# Fitting a minibinder to the flagellar chaperone FliS

The binder covers a mostly helical surface of FliS, a flagellar export chaperone from a Chloroflexota bacterium. Hydrophobic side chains lie there among charged ones, with a loop at one end. The binder, 83 residues long, lays two helices across this surface. Every structure and binding effect described here is computed, and none is measured.

Target sequence: MAPVPYYAYARAQATTSSQAELAVLLYRGAVRFAAKARIQLSSRDLEGTHKSLLRAQEVLVELMIGFKPGSDQFSQDLFGLHNYIYERLYEANIRKDVAPLDEALRHLRELLETWESISLPPSARPAAASVVSIDRHC

Starting binder: HLSKAEQEQAKRDAEADPKVAEEFKKLKKQIAEVKAKADEKLEDEDLSDEEREKIVAKAEAEIMALIKKTVSKVLKIVQAARQ

This is the structural model for those sequences.
Amino acid sequence: MAPVPYYAYARAQATTSSQAELAVLLYRGAVRFAAKARIQLSSRDLEGTHKSLLRAQEVLVELMIGFKPGSDQFSQDLFGLHNYIYERLYEANIRKDVAPLDEALRHLRELLETWESISLPPSARPAAASVVSIDRHC
Amino acid sequence: HLSKAEQEQAKRDAEADPKVAEEFKKLKKQIAEVKAKADEKLEDEDLSDEEREKIVAKAEAEIMALIKKTVSKVLKIVQAARQ
């Protein structure tokens, strides 16, 4: 069975096709692959670095496909930022260079945190009802 | 070993980093303020489900507007570094 593309996996996890939830899942994937590449580069695993950066680049392509530019300024700006990060990852991979990789990681982590904070789930906060943990091993 | 042109590009990239970090720092503070105000309103136990949804939707729209401004500013900063 072929592995499910990361975009398809992320979309299956998102509820109501919310773009914020999809973005979070995609940014998490990009961060995971780029951070793995960063570790591999530090230990001079160039083949692993290459494979992990290709996966990170693929996620950036999925971001650009899923958030393609429309007529509004935000969609154009977001696409531009995704393309910039893609270029940093590409440069990191071609040159095996930590500087553009670290820059891309910083931007991806900031974007991830930003999109995670869009949702205001008061229902995700404990209401007054924390029913399960009252069952101490009595 | 970097060429002279590559060294100059790396310097411009490094000079953009604190500007980008400052924009995200401002955004985090602004989002926290929007969330705190929404949480305060949501403490009202007399709210209907519809009133709660309206408060949440308004807060999320405000946060989205802040994010749009920040993405625009960050893009301009990184593009200026790449001129």

Each mutant is made from the running best, initially the starting design, and compared with it. Substituted residues always belong to the binder, and the residues they contact belong to the target.

## Mutant 1

What happens with glutamine in place of Asp17 on helix 1, plus serine in place of Glu60 and valine in place of Arg82 on helix 2?

The rank hardly moves. Gln17 gives up a salt bridge to the target's Arg106 but turns a like-charge encounter with Glu103 into a hydrogen bond. Ser60 loses the hydrogen bond to Leu120's backbone, while Val82 removes a positive charge near Arg88 but only grazes Tyr84. Gains and losses may cancel.

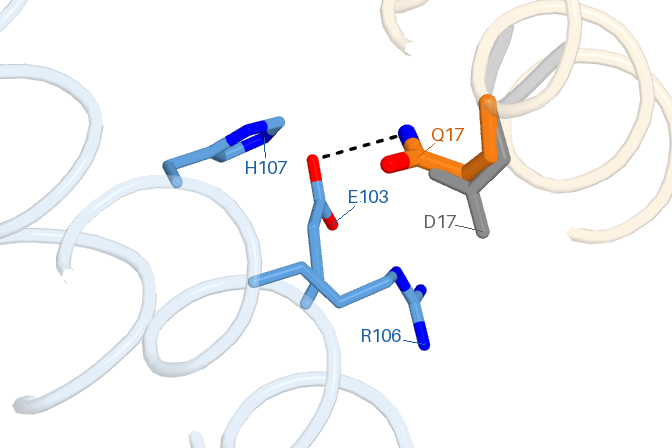
Glutamine in place of Asp17 near Glu103, Arg106 and His107, with the old side chain gray, the new one orange and target residues blue. Each close-up shows one of several predicted models, with close polar atoms joined by dashes; the discussion ignores those that don't recur across predictions.

## Mutant 2

Does leucine in place of Ile67, on helix 2, make a difference?

The two designs rank about level. The side chain moves from the target's Thr114 and Ile118 to Phe74 and Trp115, apparently exchanging one adequate hydrophobic fit for another.

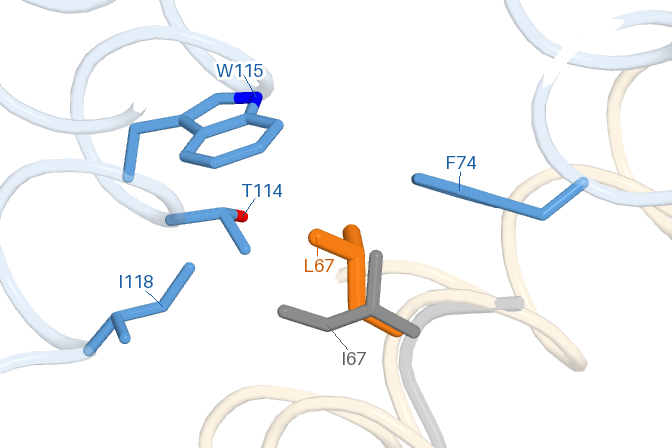
Leucine in place of Ile67, with the target's Phe74, Thr114, Trp115 and Ile118.

## Mutant 3

How does the binder fare with isoleucine in place of Val20, phenylalanine in place of Leu42 and tyrosine in place of Arg82?

It ranks far lower. On helix 1, Ile20 still meets the target's His107, and Phe42 brushes Ser123. Tyr82 keeps Tyr84 and adds a hydrogen bond to Glu87. However, the binder shifts, and its Lys28 loses a salt bridge to Glu110. The added bulk may disturb the overall fit, though no single substitution can be blamed.

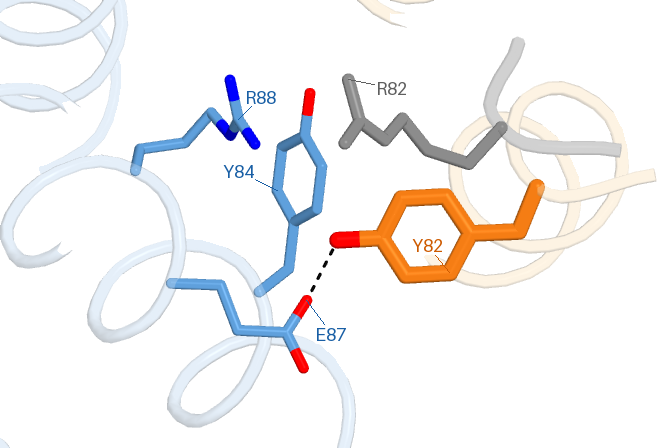
Tyrosine in place of Arg82, with the target's Tyr84, Glu87 and Arg88.

## Mutant 4

What follows from tryptophan in place of Leu27 and tyrosine in place of Asp39 on helix 1, with leucine in place of Ala59 on helix 2?

This mutant is far inferior by the score. Trp27 spreads from the target's Thr114 to Glu113 and Ser117, Tyr39 reaches Pro121, and Leu59 stays against Leu120. Meanwhile, the binder's Ile31 no longer rests on Ser117, nor Lys35 on Leu120. Larger side chains may be displacing their neighbors.

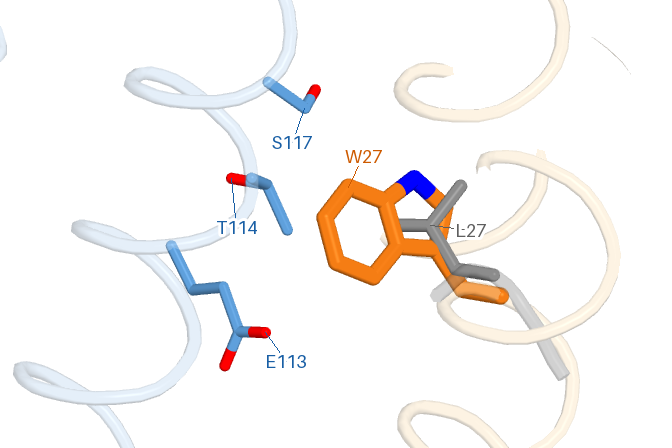
Tryptophan in place of Leu27, with the target's Glu113, Thr114 and Ser117.

## Mutant 5

How does helix 2 take isoleucine in place of Val56, tyrosine in place of Leu75 and arginine in place of Gln79?

The mutant ranks higher and becomes the running best. Tyr75 keeps the target's Asp77 and Gly80 and adds Leu81, plausibly because glycine leaves room for a ring to lie flat. The binder's Arg82 also gains a salt bridge to Glu91. Ile56 loses touch with Leu120, and position 79 has no steady partner before or after. The credit belongs to the three together.

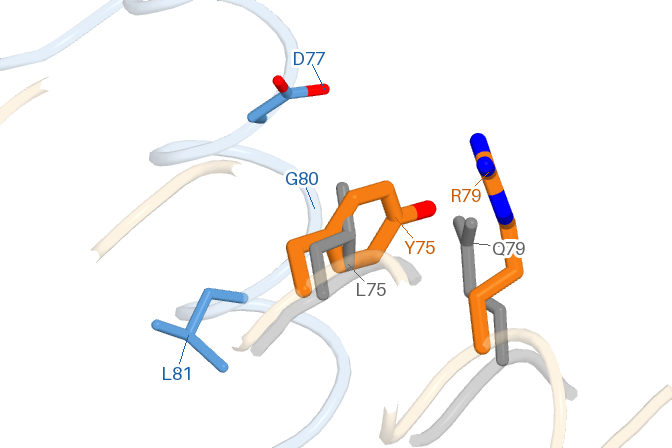
Tyrosine in place of Leu75 and arginine in place of Gln79, with the target's Asp77, Gly80 and Leu81.

## Mutant 6

What about leucine in place of Ile67, tyrosine in place of Ser72 and tryptophan in place of Tyr75, all on helix 2?

The design ranks lower. Trp75 has the same partners as tyrosine, while Tyr72 reaches the target's Gln73 but forfeits serine's hydrogen bond to Asp77. Leu67 again turns toward Phe74 and Trp115, and the binder's Met64 loses Trp115. Since Leu67 alone is neutral in mutant 2, suspicion leans toward the two new rings.

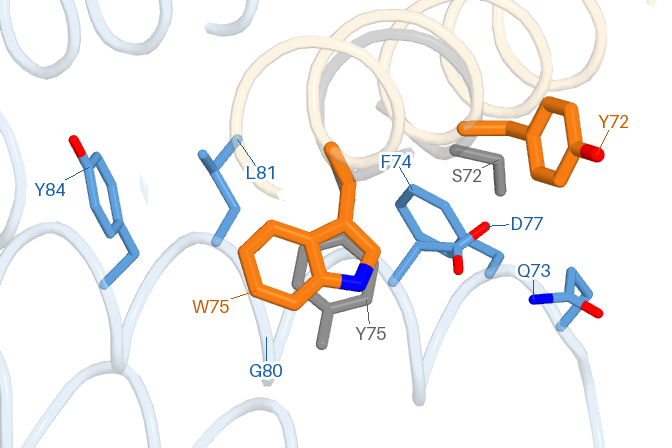
Tryptophan in place of Tyr75 and tyrosine in place of Ser72, with the target's Gln73, Asp77, Gly80 and Leu81.

## Mutant 7

Where does the binder rank with phenylalanine in place of Met64, tyrosine in place of Lys68 and methionine in place of Tyr75?

It ranks far lower. Along helix 2, Tyr68 and Met75 retain their predecessors' partners. Phe64 keeps the target's Trp115 but leaves Phe74 for Ala12 and Ile118. Rigid rings may fit here less well than flexible chains, although the contacts hardly explain so large a drop.

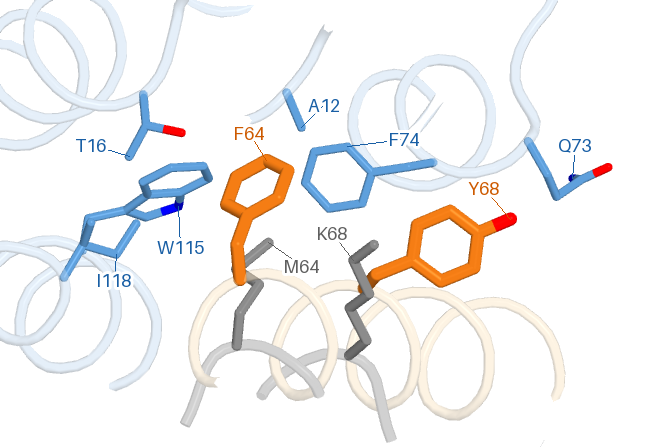
Phenylalanine in place of Met64 and tyrosine in place of Lys68, with the target's Ala12, Phe74, Trp115 and Ile118.

## Mutant 8

What is the effect of lysine in place of Phe24, histidine in place of Ile31 and phenylalanine in place of Glu60?

The result is far inferior by the score, and the binder cannot be placed reliably. In the running best, Phe24 and Ile31 on helix 1 rest against the target's Glu110 and Ser117, while Glu60 just reaches Ile118. Making two hydrophobic positions polar could undermine the interface or the binder's own fold.

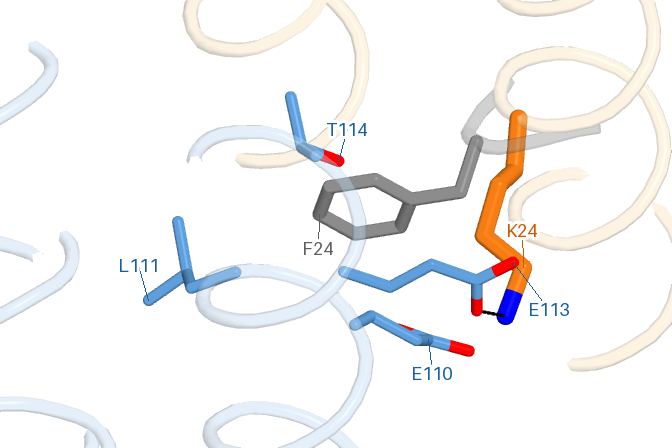
Lysine in place of Phe24, with the target's Glu110, Leu111, Glu113 and Thr114.

## Mutant 9

Does isoleucine in place of Val71, on helix 2, change the ranking?

It leaves the rank essentially unchanged. The extra carbon adds the target's Leu111 and Trp115 to Phe74 and Leu78, while the binder's Met64 loses Phe74. This hydrophobic patch seems to accept either size.

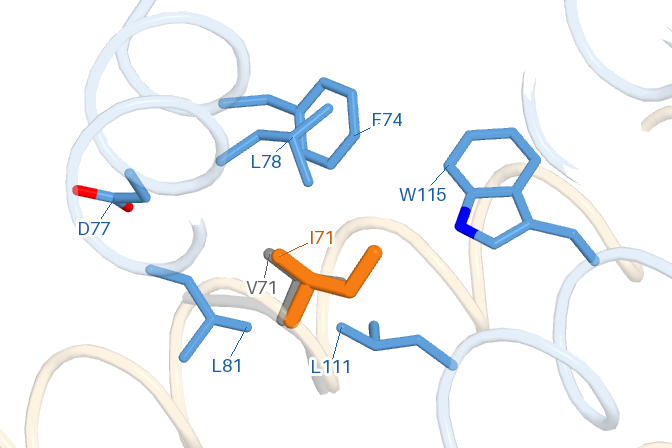
Isoleucine in place of Val71, with the target's Phe74, Leu78, Leu111 and Trp115.

## Mutant 10

What comes of leucine in place of Phe24 on helix 1, with arginine in place of both Met64 and Val78 on helix 2?

The mutant ranks far lower, with no trustworthy model of the complex. Beforehand, Phe24 lies against the target's Glu110, Met64 against Phe74 and Trp115, and Val78 against Tyr84. Burying charges beside those rings is probably costly, and shrinking Phe24 may contribute.

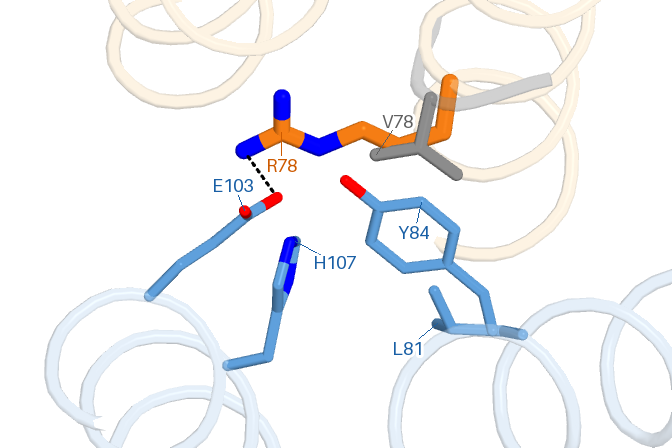
Arginine in place of Val78, with the target's Leu81, Tyr84, Glu103 and His107.

## Mutant 11

How do glutamate in place of Asp39, proline in place of Val71 and alanine in place of Ser72 perform together?

By the score, they are far inferior. Glu39 reaches the target's Pro121, but Ala72 cannot hydrogen-bond to Asp77. Pro71 retains Phe74 and Leu78, yet proline lacks the backbone hydrogen that a helix needs. A distorted helix 2 could explain why the binder's Tyr75 loses Asp77 and Leu81.

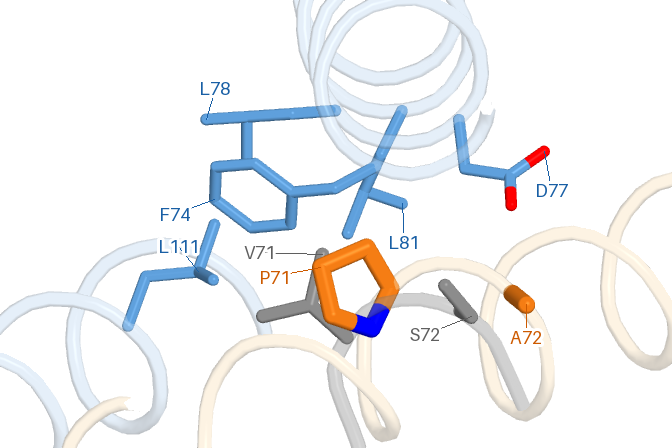
Proline in place of Val71 and alanine in place of Ser72, with the target's Phe74, Asp77, Leu78 and Leu81.

## Mutant 12

What does tyrosine in place of Asp39, on helix 1, do by itself?

It is superior by the score and is carried forward as the running best. Aspartate has no steady partner, whereas the ring settles against Leu120 and Pro121, nonpolar residues of the target's loop. The binder's Lys35 gains a hydrogen bond to Ser119's backbone, and its Leu42 meets Ala124. Mutant 4 also contains Tyr39, so its drop probably arises from the accompanying substitutions.

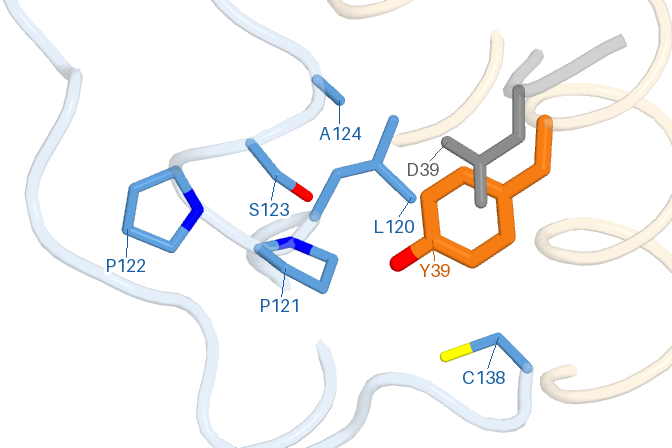
Tyrosine in place of Asp39, with the target's Leu120, Pro121 and Ala124.

## Mutant 13

How does aspartate in place of Glu60, on helix 2, compare?

It ranks lower. Glutamate touches the target's Ser119 and hydrogen-bonds to Leu120's backbone. The shorter aspartate pairs with Arg125 instead, and the binder's Glu53 loses its own salt bridge to that residue. Reach appears to matter in this design, though mutant 1 loses the same hydrogen bond without net cost in a different background.

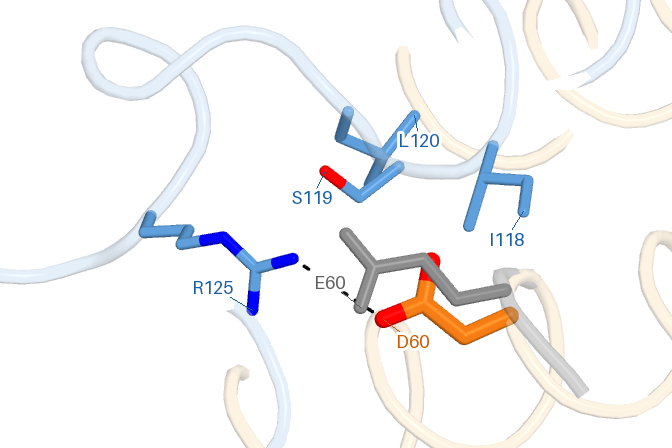
Aspartate in place of Glu60, with the target's Ser119, Leu120 and Arg125.

## Mutant 14

What results from glycine in place of Asp17, isoleucine in place of Phe24 and methionine in place of Glu60?

This design ranks far lower. Gly17 abandons the salt bridge to the target's Arg106 and may loosen helix 1, while Ile24 still meets Glu110. Met60 leaves the loop for Ala12 and Gln13. The binder shifts, losing contacts with Ala124 and Arg125, but the three effects cannot be separated.

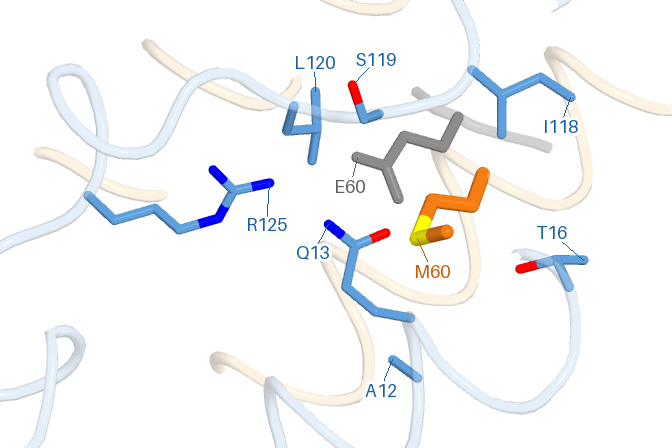
Methionine in place of Glu60, with the target's Ala12, Gln13, Ser119 and Leu120.

## Mutant 15

How does helix 2 respond to valine in place of Ile56, lysine in place of Ser72 and leucine in place of Tyr75?

The score barely distinguishes it from the running best. Ile56 by now contacts the target's Leu120, Ala124 and Arg125, whereas valine only skims Leu120. Lys72 touches Asp77 without the hydrogen bond, and Leu75 loses Leu81. New contacts from the binder's Ala59 and Val71 may compensate. Two substitutions from mutant 5 are undone here, so neither looks indispensable.

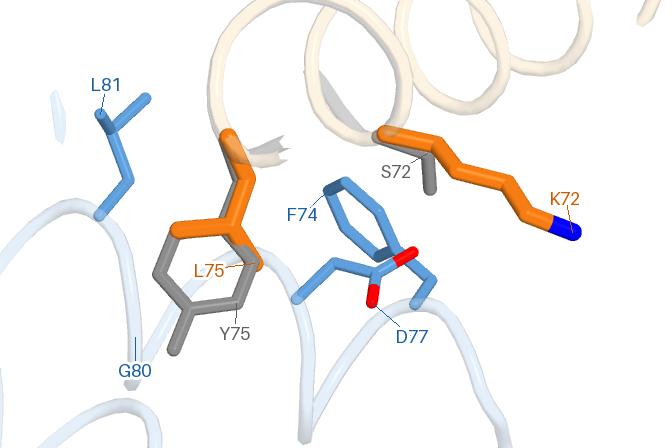
Leucine in place of Tyr75 and lysine in place of Ser72, with the target's Asp77, Gly80 and Leu81.

## Mutant 16

What happens with glycine in place of Lys35 on helix 1, plus glutamate in place of Asp49 and tyrosine in place of Glu60 on helix 2?

The mutant is inferior by the score. Gly35 loses the target's Leu120 and the hydrogen bonds to the backbones of Ser117 and Ser119. Glu49 lets go of Pro126. Tyr60 preserves the hydrogen bond to Leu120, but the binder shifts and its Tyr39 leaves Pro121. A looser hold on the loop is the likely cause.

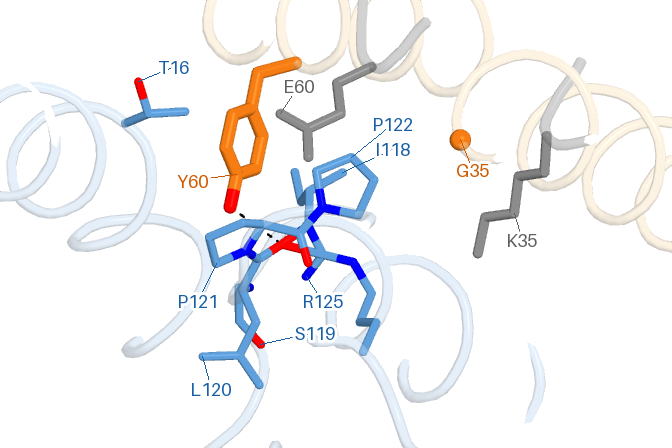
Tyrosine in place of Glu60 and glycine in place of Lys35, with the target's Ile118, Ser119, Leu120 and Pro121.

## Mutant 17

Where do methionine in place of Glu6, glutamine in place of Glu53 and valine in place of Ile63 leave the binder?

It ranks about the same. Met6, on helix 1, touches the target's Arg95 without the former salt bridge. On helix 2, Gln53 loses the bridge to Arg125, and Val63 keeps Ile118. These outlying charge pairs seem to contribute little.

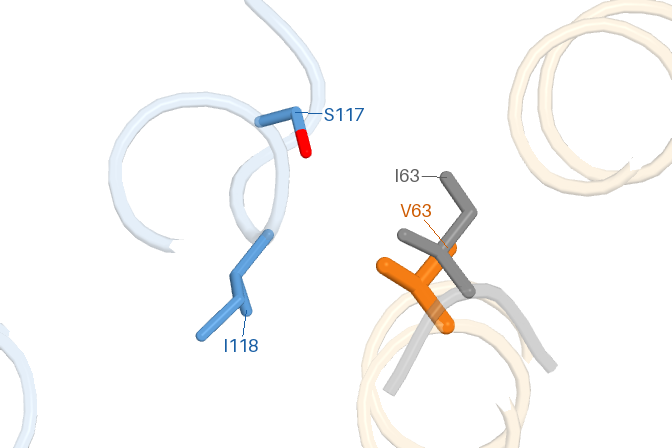
Valine in place of Ile63, with the target's Ser117 and Ile118.

## What the predictions favor against FliS

The best design overall is mutant 12, which adds Tyr39 to the Ile56, Tyr75 and Arg79 of mutant 5. It ranks far higher than the start, and its interface is predicted with confidence.

Final binder: HLSKAEQEQAKRDAEADPKVAEEFKKLKKQIAEVKAKAYEKLEDEDLSDEEREKIIAKAEAEIMALIKKTVSKVYKIVRAARQ

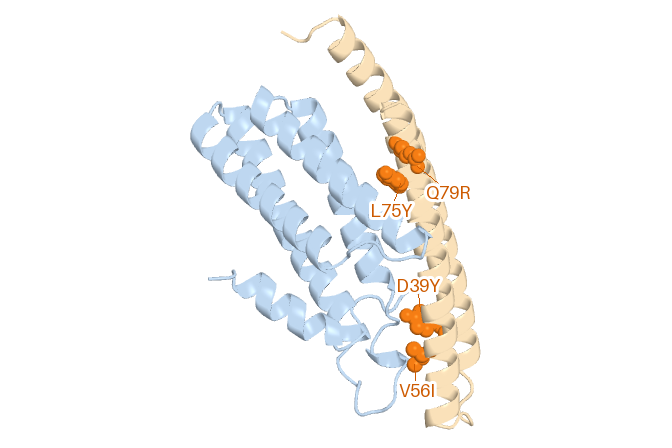
The final complex, with the target pale blue, the binder pale orange and side chains that differ from the start as orange spheres.

The predictions favor hydrophobic side chains at binder positions 63, 64, 67 and 71, facing the target's Phe74, Leu78, Trp115 and Ile118. Modest aliphatic exchanges are tolerated at 63, 67 and 71. Position 75 takes tyrosine or leucine over the target's Gly80, and Val78 covers Tyr84. On helix 1, Phe24, Leu27 and Ile31 line the target's helix from Glu110 to Ser117. Every mutant altering one of those three ranks far lower, though always with other substitutions present.

The clearest single gains and losses lie at the target's loop. There the models favor tyrosine at binder position 39 against Leu120 and Pro121, and glutamate over aspartate at 60, with Lys35 also hydrogen-bonding to the backbone.

Judging from combined mutants, the things to avoid are proline or glycine within the helices, charges at hydrophobic positions and several enlargements at once. Extra contacts alone do not ensure stronger predicted binding.